Design review of a minibinder against ribosome hibernation promoting factor

The binder covered a stretch of β-sheet and the flank of an adjoining helix on ribosome hibernation promoting factor from Bdellovibrionota. This surface mixed exposed strand backbone with valines, histidines and many charged side chains.

Target sequence: MKLNISYHHLESTPSIDEKVREKADHLKKYFDGNVDVNWVCSVDGKRHKSEVNVHAGHFNFHAEAEDDNLYKTLDEVLHKMERQLRKKNEQVKDKIHRS

Starting binder, 88 residues: MESIFYEQQKRRIRSMIARARAGPPRSEGERERQRRSASSVVQFSEQRAENYEEQAEEDPERAEEAREKARIMREDARELRELLGLPQ

Backbone model:
Amino acid sequence: MKLNISYHHLESTPSIDEKVREKADHLKKYFDGNVDVNWVCSVDGKRHKSEVNVHAGHFNFHAEAEDDNLYKTLDEVLHKMERQLRKKNEQVKDKIHRS
Amino acid sequence: MESIFYEQQKRRIRSMIARARAGPPRSEGERERQRRSASSVVQFSEQRAENYEEQAEEDPERAEEAREKARIMREDARELRELLGLPQ
């Protein structure tokens, strides 16, 4: 898995970076090949947003979440992304065992 | 709050639309590269529109915003397909 993290109007800290990487790591289990993950954290006033793009083969997936709490955006966007990936895996890999 | 990825994709496809409107390709090689790149970007934009439509179903509070993003992605993809004669 190749992970790129970007921060807009928000300073990256080791704690934030580590937490984002921890959440993104959950996405590995949905793919058995190379996957590119782009995660953006941004802030405007009190509002935080996480946006995630996942590119695997010819598929792309996108989710976003907003909250006043940065760490909640990480959890929410991860859950939205996982829901999409679970649905797609059932549609595309019905006849292939899930790992 | 603005979506970074939405704005990036919108700029990307609209740049390709602008180039397509500027005039014919200068060579057959340039035409082939332009059509391949455009086909890829159109497909990406159509998949992105599907993502936004799914988000609208799952998040009623932001559904209107997500549907608007989907509409724009599909509209831009249609325009680029038409300008370059790409298959549907």
């Amino acid at each position: 898995m190749k992970l790129n993290i970007s921060y807009h109007h928000l300073e990256s800290t080791p704690s934030i970076d580590e937490k984002v990487r921890e959440k993104a790591d959950h996405l590995k289990k949905y793919f058995d090949g190379n996957v590119d993950v782009n995660w953006v954290c941004s802030v405007d006033g009190k509002r935080h947003k996480s946006e995630v793009n996942v590119h695997a083969g010819h598929f792309n997936f996108h989710a976003e979440a907003e909250d006043d709490n940065l760490y909640k955006t990480l959890d929410e966007v991860l859950h939205k992304m996982e829901r999409q990936l679970r649905k797609k895996n059932e549609q595309v890999k019905d006849k292939i065992h899930r790992s | 709050m603005e979506s970074i990825f939405y704005e990036q994709q919108k700029r990307r496809i609209r740049s390709m639309i602008a180039r397509a409107r500027a005039g014919p390709p200068r060579s057959e090689g340039e035409r082939e590269r332009q059509r391949r790149s455009a086909s890829s970007v159109v497909q990406f934009s159509e998949q992105r529109a599907e993502n936004y439509e799914e988000q609208a179903e799952e998040d009623p509070e932001r559904a209107e915003e997500a549907r608007e993003k989907a509409r724009i992605m599909r509209e831009d993809a249609r325009e680029l397909r038409e300008l370059l004669g790409l298959p549907q």

The binder's N-terminus lay along the target strand carrying Lys49 and Glu51, while its second helix ran past target Asn60 and His62. All structures and outcomes were computed rather than measured, so each verdict on binding is a prediction drawn from a modeled interface. Each round made one substitution in the working design, the best binder up to that point, and was judged against it.

1. Against the target, S3N made for a far worse predicted binder. Ser3, in the binder's N-terminal loop, had hydrogen-bonded to target Glu51. With asparagine there, the binder could not be placed reliably, so a poor fit for the larger amide was only a possible explanation.

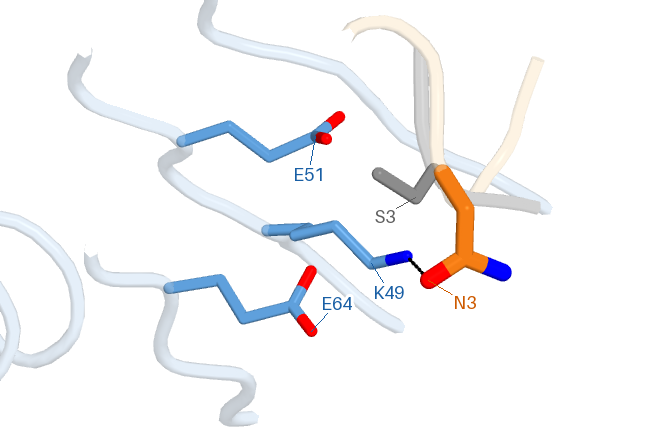
S3N beside target Lys49, Glu51 and Glu64, with the old side chain in gray, the new one in orange and target residues in blue. Dashes in these pictures mark polar contacts in a single prediction; the text goes by what most predictions agree on, which may be fewer bonds.

2. Variant M1Q behaved in the model as a severely compromised binder. Binder Met1 had rested against target Ser42, Val43, Asp44, Arg47 and Lys49, with a backbone hydrogen bond to the last. No trustworthy bound arrangement emerged for the variant, perhaps because a polar amide could not replace methionine's flexible, nonpolar packing.

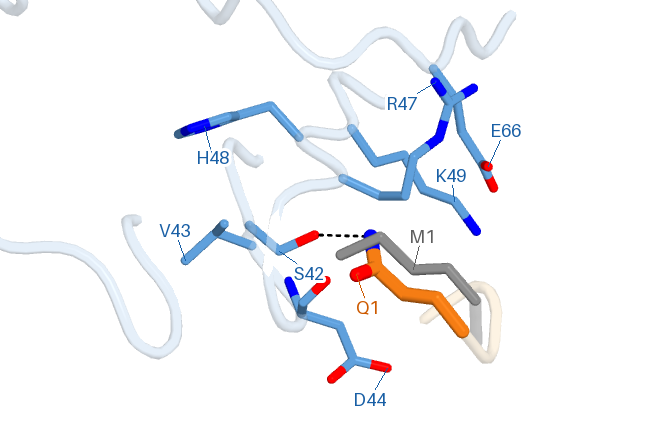
M1Q with target Ser42, Val43, Asp44, Arg47 and Lys49.

3. The Q47N variant showed essentially unchanged predicted binding and was not kept. In the binder's second helix, Gln47 had hydrogen-bonded to the backbone of target His58 and Asn60, and to the Asn60 side chain. The shorter asparagine held only His58. A new salt bridge from binder Arg62 to target Glu66 may have offset the loss.

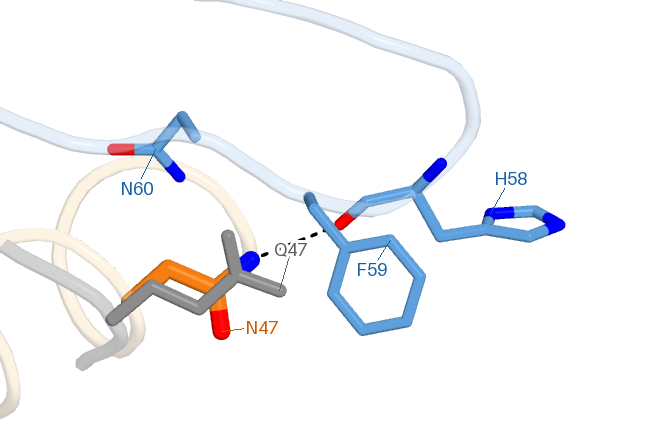
Q47N with target His58, Phe59 and Asn60.

4. I4T made for a worse predicted binder. Ile4, in the binder's first helix, had covered target His8 and Val40. Threonine kept the His8 contact and a backbone bond to target Glu51, and added a side-chain bond to that glutamate, but it left Val40. The extra polar contact apparently did not repay the lost hydrophobic one.

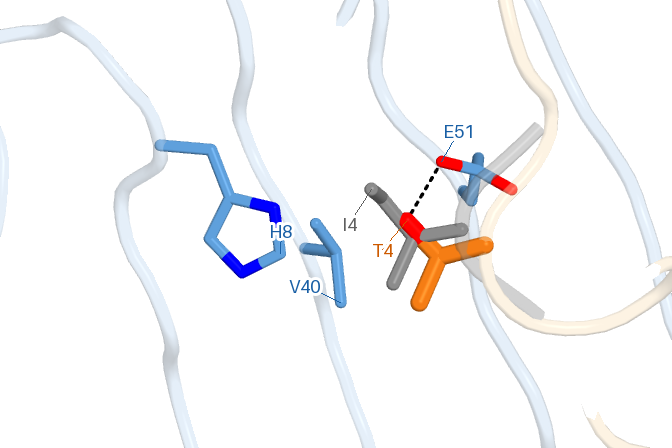
I4T with target His8, Val40 and Glu51.

5. Variant Q55N behaved as an improved binder in the model and became the working design. Both amides hydrogen-bonded from the second helix to the backbone of target His62. Elsewhere, binder Ser3 gained a bond to target Glu64, binder Glu57 formed a salt bridge with target Lys87, and binder Asp59 settled against target Lys80. Making the same bond with a shorter side chain may have let the helix sit closer.

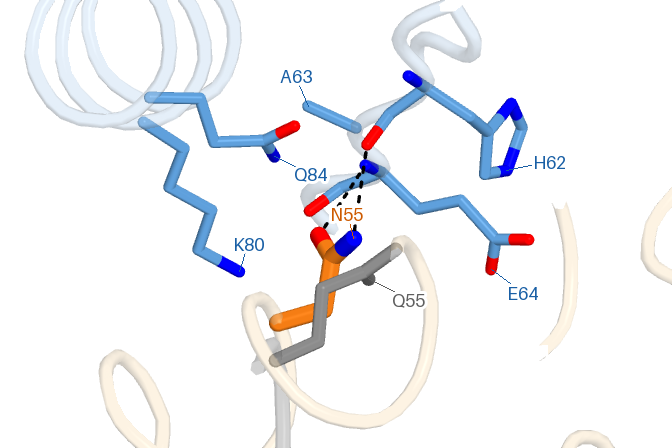
Q55N with target His62, Ala63, Glu64, Lys80 and Gln84.

6. The Y52L variant showed much poorer predicted binding. Leucine, like the binder's Tyr52 before it, lay against target His62 from the second helix, so the contacts alone did not explain the drop. A flat aromatic ring may suit the histidine better than a branched aliphatic group does.

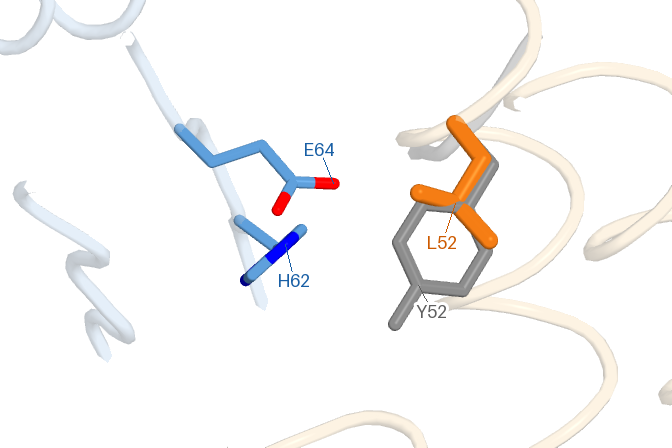
Y52L with target His62 and Glu64.

7. Against the target, E54Q made for a worse binder in the model. Glu54 of the binder's second helix had leaned on target Gln84, which glutamine only grazed, and the contacts gained in round 5 disappeared. Removing a negative charge plausibly weakened attraction to the target's basic helix.

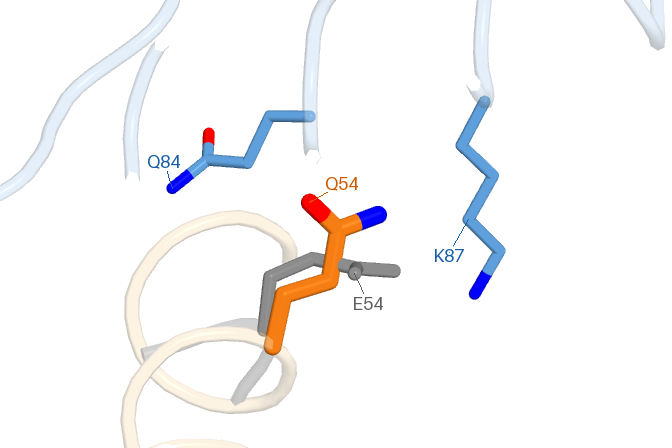
E54Q with target Gln84 and Lys87.

8. Variant N55Y was predicted to be a badly compromised binder. Tyrosine kept the bond to the target's His62 backbone and added packing and a hydrogen bond at target Glu64. However, binder Met1, Ser3 and Glu57 lost their contacts with target Arg47, Glu64 and Lys87, respectively. The bulky ring seemed to win local contacts by unsettling the wider interface.

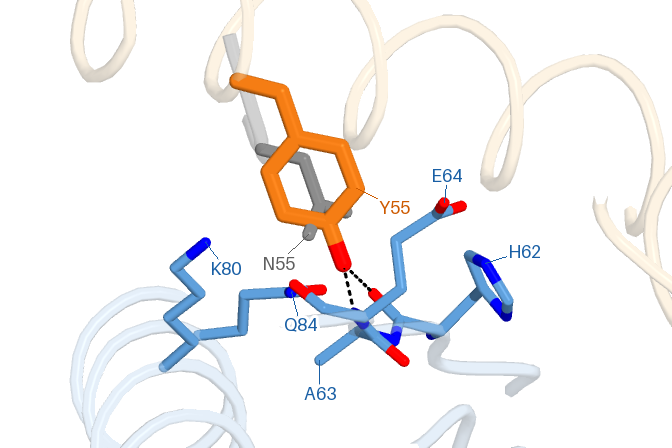
N55Y with target His62, Ala63, Glu64, Lys80 and Gln84.

9. The K69E variant showed poorer computed binding. Lys69, in the binder's third helix, had formed a salt bridge with target Glu64 while sitting near target Lys49. Reversing the charge relieved the lysine pairing but put two carboxylates together, which probably cost more. Binder Arg62 took up a bridge to target Glu64 without rescuing the design.

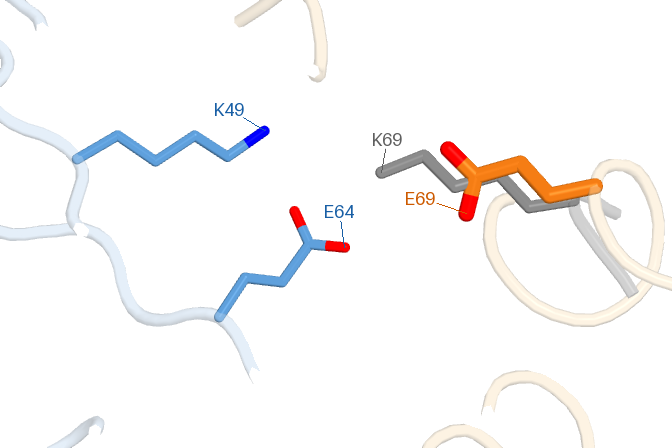
K69E with target Lys49 and Glu64.

10. M1Q, now tried alongside the retained Q55N, again made for a far worse predicted binder. Glutamine hydrogen-bonded to target Ser42 and stayed against Asp44 and Lys49, but gave up methionine's contacts with target Val43, Arg47, His48 and Glu66. This supported the idea that the site rewarded broad packing.

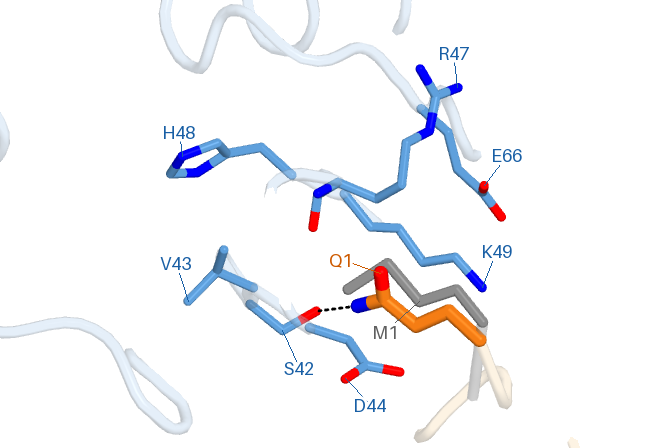
M1Q with target Ser42, Val43, Asp44, Arg47, His48, Lys49 and Glu66.

11. Variant N51S behaved as an improved binder in the model and joined Q55N in the working design. In the binder's second helix, Asn51 had bonded to the target's Asn60 backbone and touched Phe61 and His62. Serine stayed against His62 and bonded instead to its backbone and to target Gln84, while binder Glu58 gained a bond to target His79. The small hydroxyl appeared well placed to link the target's strand and helix.

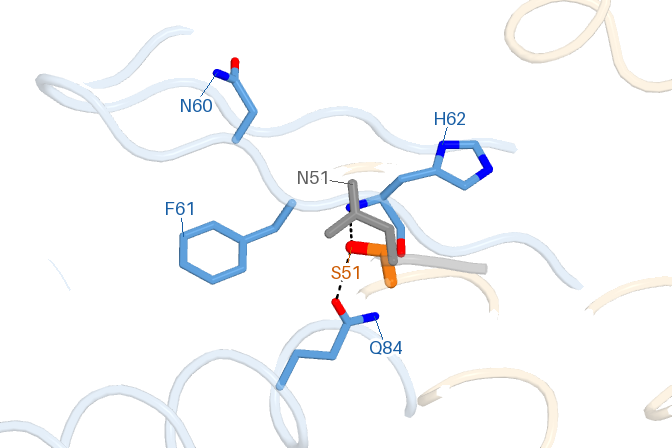
N51S with target Asn60, Phe61, His62 and Gln84.

12. The D59N variant showed much poorer predicted binding. Asp59, in the loop after the binder's second helix, had nestled against target Lys80 in a salt bridge. Asparagine hardly reached the lysine, and binder Glu58 lost its bond to target His79. Since aspartate and asparagine are nearly the same size, the missing charge was the likely cause.

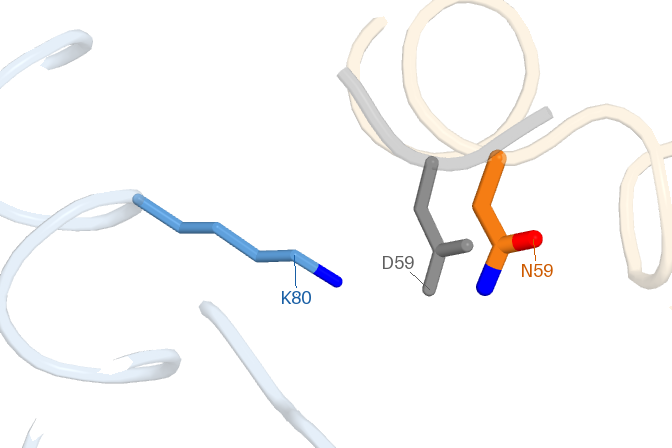
D59N with target Lys80.

13. Q43L made for a binder of about the same predicted strength and was not carried forward. At this second-helix position, glutamine and leucine both only brushed target His58. With so little contact at the rim, polarity seemed to matter little.

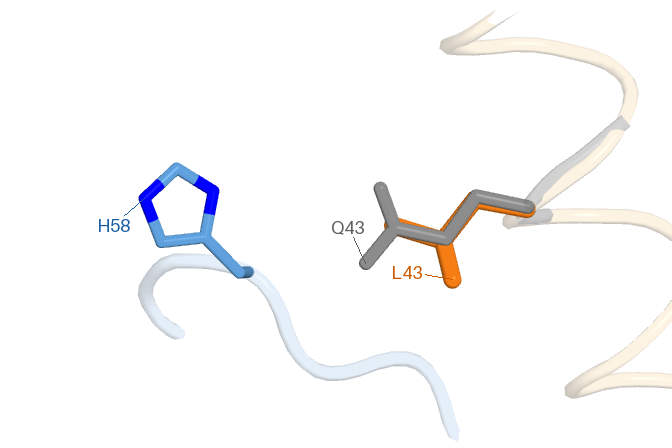
Q43L with target His58.

14. Variant N55I behaved as a compromised binder in the model. By this stage binder Asn55 made only glancing contacts around target His62, Glu64 and Gln84, and isoleucine did much the same. Binder Glu2 lost its backbone bond to target Lys49, but other hydrogen bonds appeared, so the contacts gave no clear explanation. A branched, nonpolar group may have been ill suited to these polar surroundings.

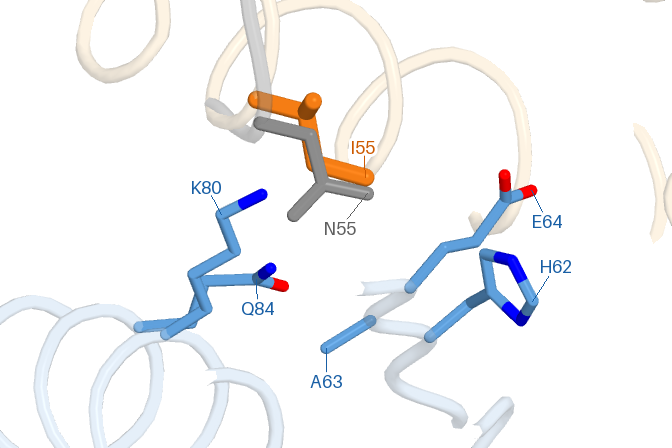
N55I with target His62, Ala63, Glu64, Lys80 and Gln84.

15. The F44L variant showed better predicted binding, and the substitution entered the working design. Leucine preserved phenylalanine's contact from the second helix to target Asn60. The changes came at the N-terminus, where binder Met1 gained target His48 and binder Ser3 traded its bond to target Glu51 for bonds to Lys49 and Glu64. The smaller side chain may have allowed the whole binder to reseat a little.

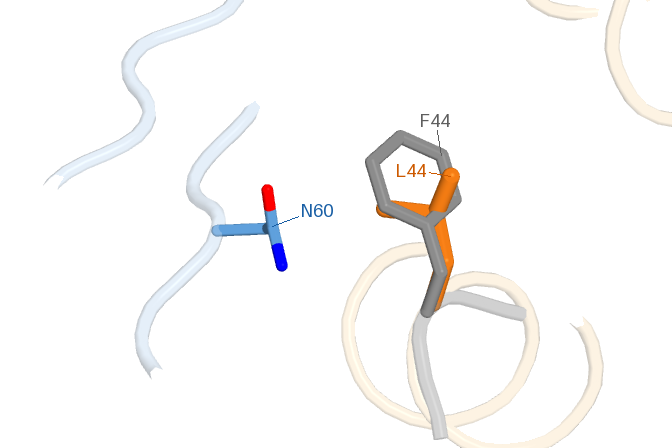
F44L with target Asn60.

16. Against the target, M1Y made for a worse predicted binder. Like glutamine, tyrosine bonded to target Ser42 and lay only against Asp44 and Lys49, and it also lacked the backbone bond to Lys49. A rigid ring presumably could not follow the surface as methionine had.

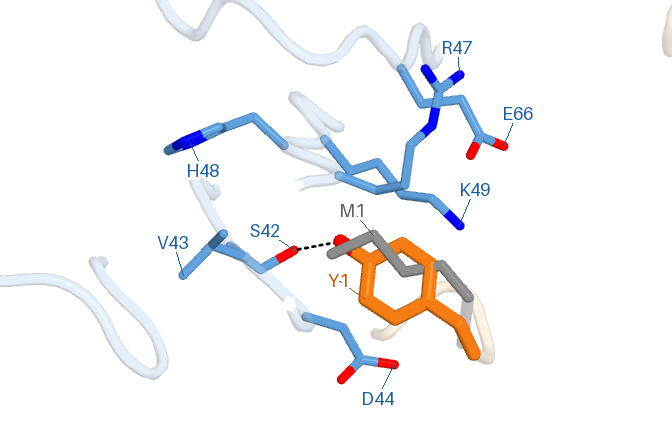
M1Y with target Ser42, Val43, Asp44, Arg47, His48, Lys49 and Glu66.

The best design overall was F44L+N51S+Q55N, which was predicted to bind far better than the start and had a confidently modeled interface.

Final sequence: MESIFYEQQKRRIRSMIARARAGPPRSEGERERQRRSASSVVQLSEQRAESYEENAEEDPERAEEAREKARIMREDARELRELLGLPQ

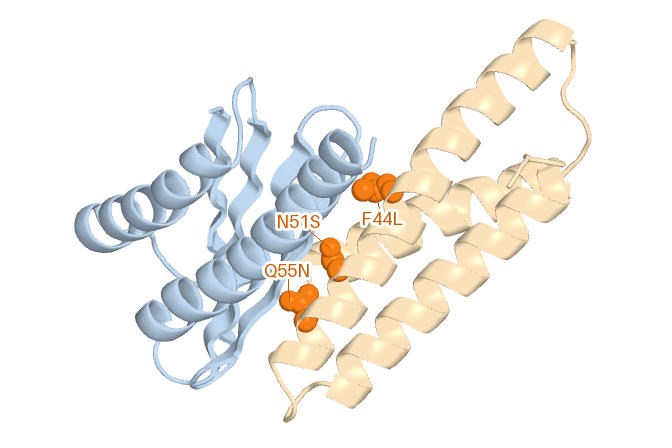
The final complex, with the target in pale blue, the binder in pale orange and the side chains of F44L+N51S+Q55N as orange spheres.

At the binder's N-terminus, the predictions favored flexible, nonpolar Met1, small Ser3 and hydrophobic Ile4, with backbone bonds to target Lys49 and Glu51. Binder Phe5 also packed broadly there but was never varied. Around target His62, they favored an aromatic ring at binder position 52, flanked by short polar side chains at 51 and 55. Leucine was preferred to phenylalanine at binder position 44, while 43 and 47 each tolerated the one substitution tried.

The predictions also favored complementary charge, with binder Glu54 and Asp59 facing the target's basic helix and binder Lys69 facing target Glu64. They argued against neutralizing or reversing those charges, putting bulky or nonpolar groups at binder position 55, and trading N-terminal packing for an extra hydrogen bond.